Biochemist: We begin with a nanobody designed against a bacterial ester cyclase.

Target: MKNKYLPFLLIAMVAACTAPQPQKIKDPLEINRTIGQRYFEEVWNQGKVDLLDSLLAPGYINHTPSAPTVPGPEGLKPIVLAIRKAFPDLHYEIQDMIPAPGYLTMRVVMTGTQQDTLFGLPPTGKPVKVLQINIEKIVDGRIAEHWRVTDELTMMKQLGVVK

Starting binder: QVQLVETGGGLVQPGGSLRLSCTASGFSLGWYFMNWVRQAPGKGLEWLSGILGFFNYKSYADSVKGRFTISRDNAKNTLYLQMNSLQPDDTAVYFCARSEGSIPGNLGSPKVYWGQGTQVTVSS

In silico complex, binder last:
Amino acid sequence: MKNKYLPFLLIAMVAACTAPQPQKIKDPLEINRTIGQRYFEEVWNQGKVDLLDSLLAPGYINHTPSAPTVPGPEGLKPIVLAIRKAFPDLHYEIQDMIPAPGYLTMRVVMTGTQQDTLFGLPPTGKPVKVLQINIEKIVDGRIAEHWRVTDELTMMKQLGVVK
Amino acid sequence: QVQLVETGGGLVQPGGSLRLSCTASGFSLGWYFMNWVRQAPGKGLEWLSGILGFFNYKSYADSVKGRFTISRDNAKNTLYLQMNSLQPDDTAVYFCARSEGSIPGNLGSPKVYWGQGTQVTVSS
């Protein structure tokens, strides 16, 4: 969230004897929450995949990819685009964000209606609503590594893949 | 550009085992629904097993359930079929197939990419 500079005021030039102004201190855990919020809202919900170039580390590792991928942001962009195409009304609602030093865990609900092919599954026209747990390792203000668990049995039942 | 090459067929005695391999080129097989299908002499195509890439969901025809195991190695871009407890009526040409827009057990989709097949013969 640090997308604004702090302008220097002429007041700082006038007062040679003024006390130093305290620097605004950003909570490192709040920075992690902001990264997670942008990841779901701007990338997944809005399709702004080019933001992955700044949100992810260049060596980003997806440990749980929906399809085989390469390291870095270029590995995730096609997956985001493929899933958004399959579910044009895709939405992730963040239920909980649990930051820790160097980490962010997010509990989210994924919703959407499958209107196009999903990795070989023909369009079912059926809605999904499923829980996911996501863990992000954050290094130097970027997501460096990612783990996800989706309630896949429920999702398969909703799509009619299993009873 | 899409190519599928099966290997690992051969002659085996009843009760024996074989592992078939299908190496894909021109695409990453983990993005697709991949299948094993066989054709016995004088018979039609029989779907055996499939793996759905998104869910890693594996399904099997009743005729092979419990004896055959589908798997894949995405790093080698290779699909496998482990066949155990083979019987003479398992004798067939075995094909690897990439299907588009089909569900497990249904090969009626408009587009299926086939390998060349590998012969499996189960005989004393």

How does it sit?

Structural biologist: All structures and binding effects here are computed, and none is measured. With each chain numbered sequentially, binder Trp31 in CDR1 lies against target Ala67, Pro68, Pro78, Ile79 and Phe119. The binder's CDR2 lays Leu52, Phe54, Phe55 and Tyr57 across a largely nonpolar target surface, including the Phe119 loop and the helix bearing Met155 and Met156. Framework Asn74 meets target Pro68.

Biochemist: Does the first trial, S28F/F55N, compromise binding relative to the start?

Structural biologist: Yes, severely, in the prediction. Binder Ser28 only grazes target Pro68, whereas Phe55 covers target Glu152, Met155, Met156 and Leu159. The variant has no reliable pose. Losing that ring is the likelier cause, though the mutations aren't separated. The start remains the template, our best design so far.

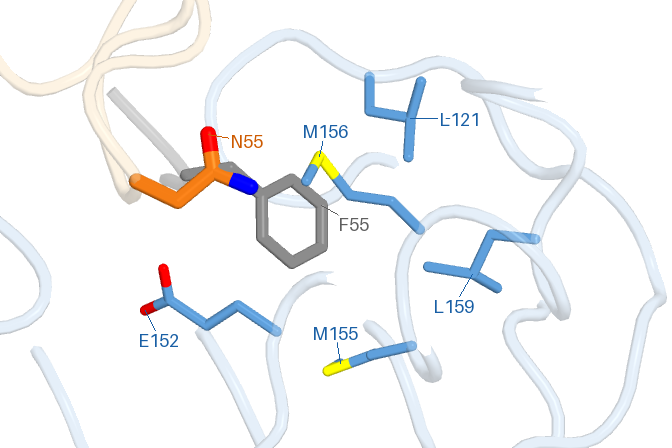
F55N overlaid on the earlier pose near target Glu152, Met155 and Met156, with the old side chain gray, the new one orange and target residues blue. Here and below, any dashes link polar atoms that lie close in one sampled model; a bond that most other predictions lack is treated as absent in the text.

Biochemist: Does Y57A/I103V retain, exceed or fall short of the template's binding?

Structural biologist: It is predicted to fall far short. Binder Tyr57 rests on target Met156, Val161 and Val162, while Ile103 in CDR3 has no steady partner. The variant can't be placed with confidence, but alanine presumably leaves that hydrophobic patch uncovered.

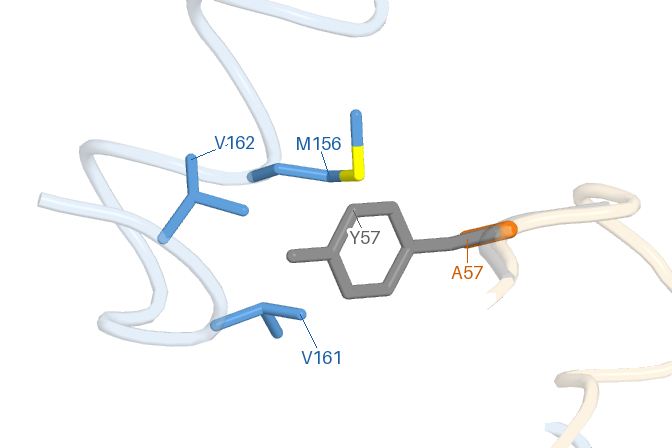
Y57A overlaid on the earlier pose beside target Met156, Val161 and Val162.

Biochemist: How would binding shift with F33Y/I103P?

Structural biologist: It is expected to strengthen. Binder Phe33 only brushes target Phe119 and Gly120, but Tyr33 settles against Gly120. Binder Leu52 also reaches that glycine, and Phe54 gains a backbone hydrogen bond to target Phe119 while losing Ile83. Binder position 103 still makes no steady contact. The pair may seat the target loop better, and both mutations enter the template.

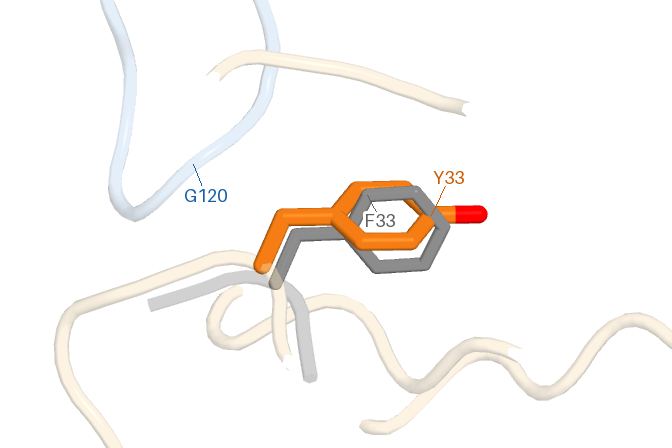
F33Y beside target Gly120.

Biochemist: Does the F54L variant lose affinity?

Structural biologist: No, it gains a great deal of predicted affinity and becomes the template. Binder Leu54 keeps the contacts with target Leu118 and Phe119, including the backbone hydrogen bond, and exchanges Ser66 and Met155 for Met156. A smaller, branched hydrophobe may fit between loop and helix better than a flat ring.

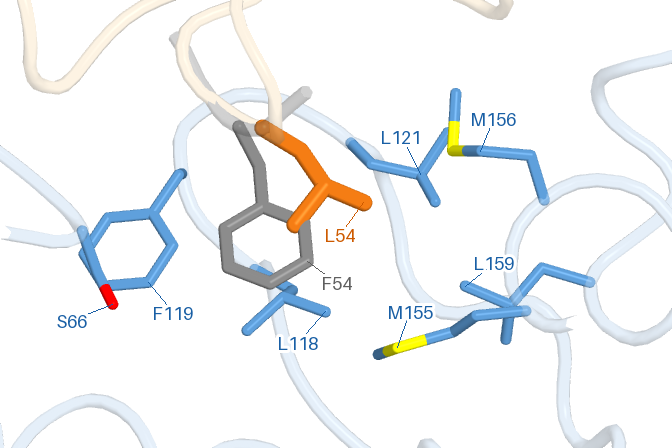
F54L among target Ser66, Leu118, Phe119, Met155 and Met156.

Biochemist: How would you describe the impact of F55H?

Structural biologist: Strongly negative, by prediction. Binder Phe55 lies on target Glu152, Met155 and Met156, and with histidine no convincing pose emerges. Histidine is still aromatic, but smaller and more polar, which probably suits the methionines poorly.

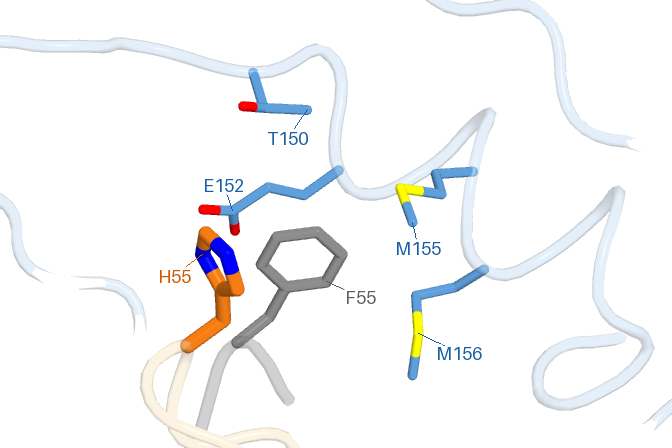
F55H overlaid on the earlier pose near target Glu152, Met155 and Met156.

Biochemist: Does P103I/P104K hurt binding?

Structural biologist: No, it helps in the model, and we carry both forward. Binder Pro103 and Pro104 skim target Pro122 and Leu121, respectively. Neither the restored Ile103 nor Lys104 holds a steady contact, but binder Gly101 gains a backbone hydrogen bond to target Gly120. Removing two rigid prolines may let CDR3 adjust to make it.

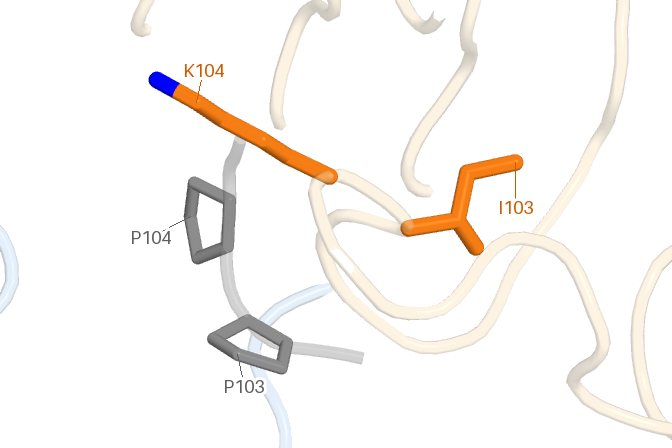
P103I/P104K, with the old binder overlaid on the new pose and no target residue near enough to draw.

Biochemist: Does L52N compromise binding relative to this template?

Structural biologist: Yes, predicted binding suffers badly. Binder Leu52 nestles against target Gly120 and Leu121, and the variant has no dependable placement. Asparagine is close to leucine in size, so its polar amide is probably the difficulty on this nonpolar spot.

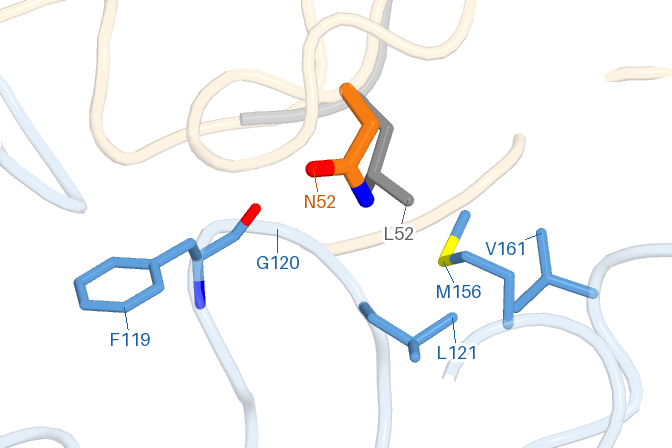
L52N overlaid on the earlier pose near target Phe119, Gly120 and Leu121.

Biochemist: Does W31F match, exceed or fall short of the template?

Structural biologist: Its computed binding falls short. Binder Phe31 keeps target Ala67, Pro68 and Phe119, plus the backbone hydrogen bond to Gly120. It loses tryptophan's reach to target Pro78, Ile79 and Ala82, and the hydrogen bond to Pro68's backbone. That is consistent with a smaller ring lacking the indole NH.

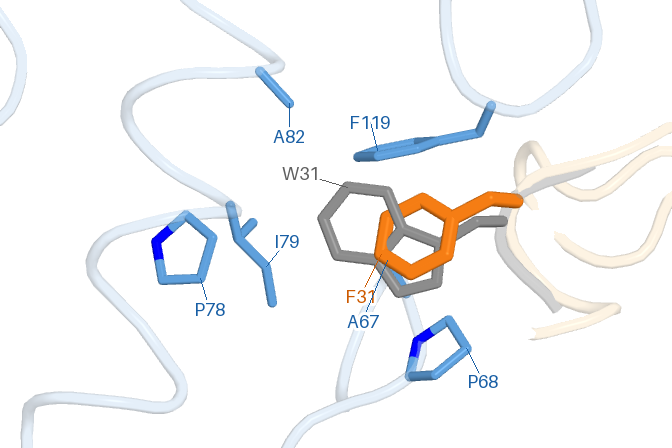
W31F among target Ala67, Pro68, Pro78, Ile79, Ala82 and Phe119.

Biochemist: How would binding shift if the binder took on G53Y/E100V?

Structural biologist: It is predicted to weaken sharply. Binder Gly53 makes a backbone hydrogen bond to target Phe119, whereas Tyr53 leans on target Ser66, Ala67 and Pro68. Binder Val100 meets target Thr117 and Pro122, where Glu100 hardly engages. However, binder Trp31 loses its packing against target Pro68, and Leu54 loses target Met156 and its own bond to Phe119. The new contacts seem to come at the cost of the loop's fit.

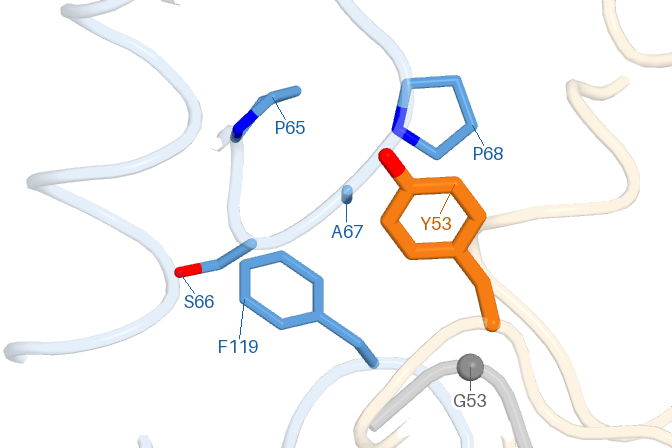
G53Y near target Ser66, Ala67, Pro68 and Phe119.

Biochemist: Does W31M/F55N lose affinity?

Structural biologist: Yes, a large loss is predicted. It removes the binder's rings from both the target's Pro68 region and its Met155 helix, and no trustworthy pose remains. Both positions are sensitive when changed alone, so each mutation may contribute.

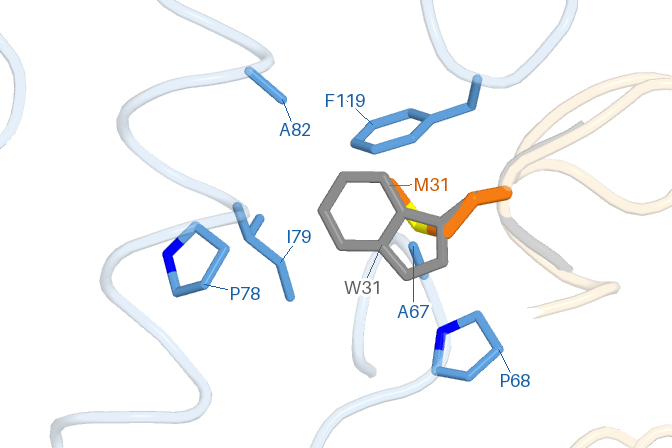
W31M overlaid on the earlier pose near target Pro68, Pro78 and Phe119.

Biochemist: What is the impact of L52I/L54I?

Structural biologist: Very negative, as modelled. Binder Ile52 retains target Gly120 and Leu121, while Ile54 retains Leu118 and Phe119 but loses Met156. Binder Phe55 gains target Leu159, and Gly101 loses its bond to target Gly120. Branching nearer the backbone may disturb the fit, though these modest changes don't fully explain so large a drop.

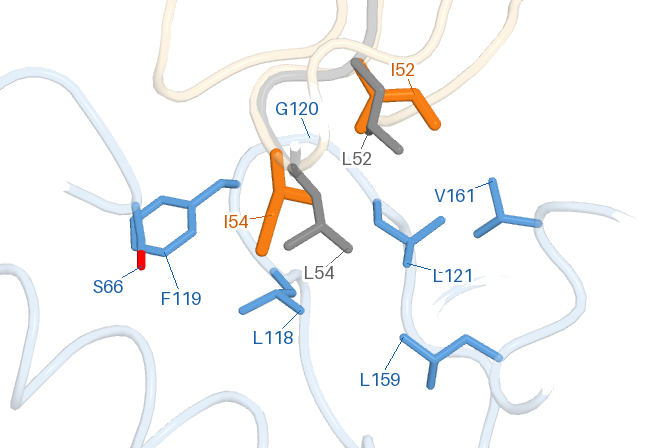
L52I/L54I near target Leu118, Phe119, Gly120 and Leu121.

Biochemist: Does F55S/G101L hurt binding?

Structural biologist: Yes, it is expected to hurt greatly. Serine removes the binder's ring from target Met155 and Met156, while leucine adds bulk where binder Gly101 bonds to target Gly120. Either could be costly, and there is no credible pose to inspect.

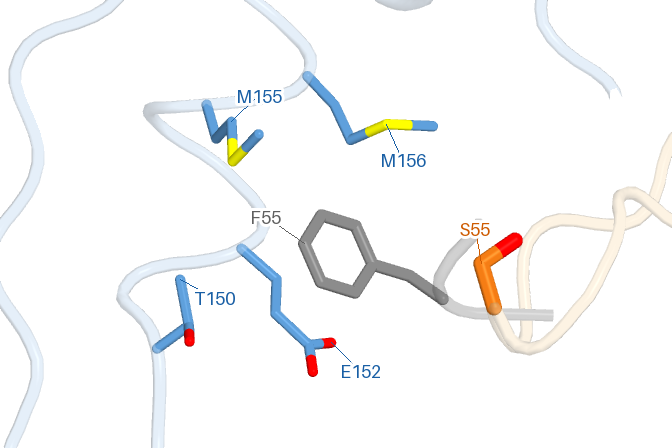
F55S overlaid on the earlier pose near target Glu152, Met155 and Met156.

Biochemist: Does L52G compromise binding?

Structural biologist: Yes, heavily, by prediction, and the binder's placement becomes uncertain. Glycine has no side chain to offer target Gly120 and Leu121. Together with L52N, this suggests that the position needs nonpolar bulk.

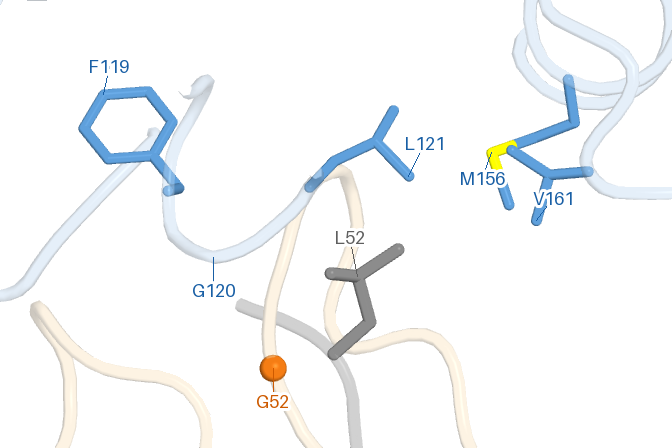
L52G near target Phe119, Gly120 and Leu121.

Biochemist: Does Y57F retain, exceed or fall short of the template's binding?

Structural biologist: It retains about the same predicted binding. Binder Phe57 covers target Met156, Val161 and Val162 just as tyrosine does, so the hydroxyl appears dispensable. The template keeps Tyr57.

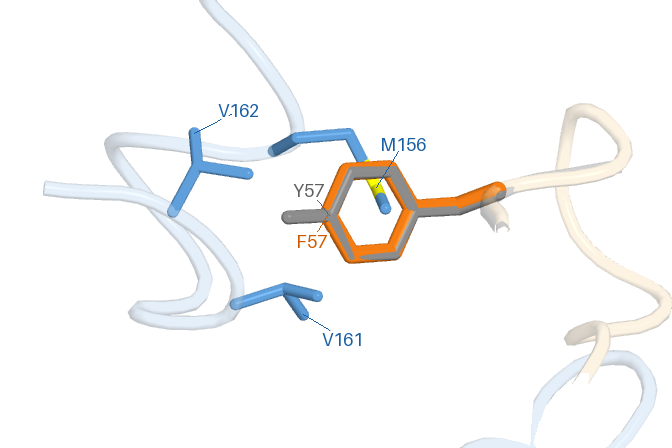
Y57F beside target Met156, Val161 and Val162.

Biochemist: How would binding shift with G30W/Y32S?

Structural biologist: The model has it weakening greatly. In CDR1, Gly30 lightly touches target Ala67 and Pro68, and Tyr32 grazes target Phe119 and Gly120. The variant has no clear pose, and such slight contacts don't explain why. The mutations might reshape the binder loop presenting Trp31.

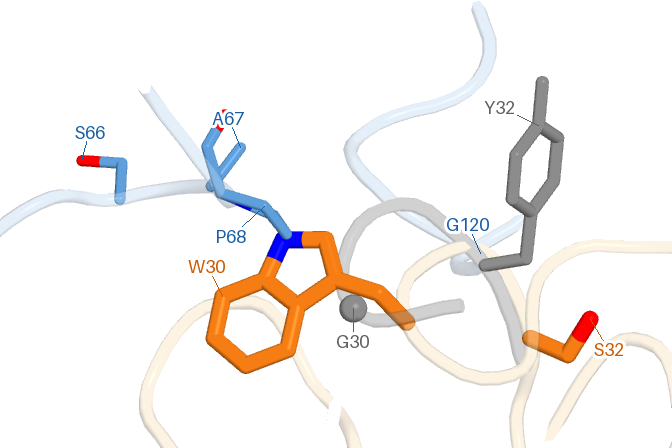
G30W/Y32S near target Ser66, Ala67, Pro68 and Gly120.

Biochemist: Does Y57M/G101V lose affinity?

Structural biologist: Yes, computed affinity drops steeply. Binder Met57 keeps target Met156 and Val161 but misses Val162. Binder Val101 touches target Pro122 instead of bonding to Gly120. Binder Trp31 also loses its bond to that glycine, and Leu54 loses target Met156. Valine may push the backbones apart, though its effect isn't isolated.

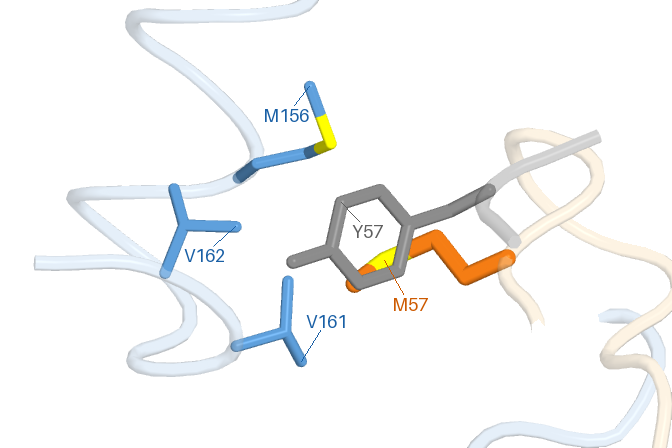
Y57M beside target Met156, Val161 and Val162.

Biochemist: Does W31Y/L52N hurt binding?

Structural biologist: Yes, the predicted damage is large, with no reliable pose. Tyrosine probably can't span binder Trp31's contacts from target Pro68 to Ala82. But L52N, beside target Leu121, is very damaging alone, so tyrosine's share is unknown.

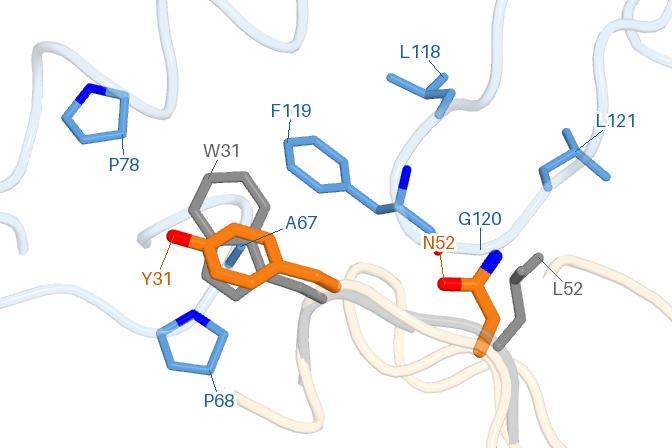
W31Y/L52N overlaid on the earlier pose near target Pro68, Phe119 and Leu121.

Biochemist: Which design comes out best overall?

Structural biologist: The one carrying F33Y/F54L/P104K, with binder position 103 back at isoleucine. Its predicted binding is far better than the start's, and its interface is modelled with confidence.

Final binder: QVQLVETGGGLVQPGGSLRLSCTASGFSLGWYYMNWVRQAPGKGLEWLSGILGLFNYKSYADSVKGRFTISRDNAKNTLYLQMNSLQPDDTAVYFCARSEGSIKGNLGSPKVYWGQGTQVTVSS

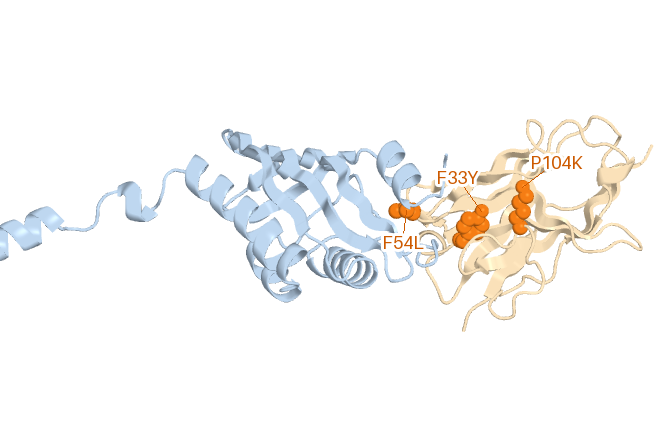
The final complex, with the target pale blue, the binder pale orange and the F33Y/F54L/P104K side chains as orange spheres.

Biochemist: So what does this target want from a binder?

Structural biologist: The predictions favor well-fitted hydrophobic side chains around backbone hydrogen bonds, which run from binder Gly53 and Leu54 to target Phe119, and from binder Trp31 and Gly101 to target Gly120. On the binder, they favor tryptophan at 31 for its reach and NH, leucines at 52 and 54 against the target loop, phenylalanine at 55 against the methionines, and tyrosine or phenylalanine at 57. Tyr33 and the proline-free Ile103 and Lys104 are supported only by paired mutations.

They disfavor polar replacements at 52 and 55, and shrinking 31 or 52. On paired evidence alone, they also disfavor bulk at glycines 30, 53 and 101, losing the ring at 57, and isoleucines at 52 and 54.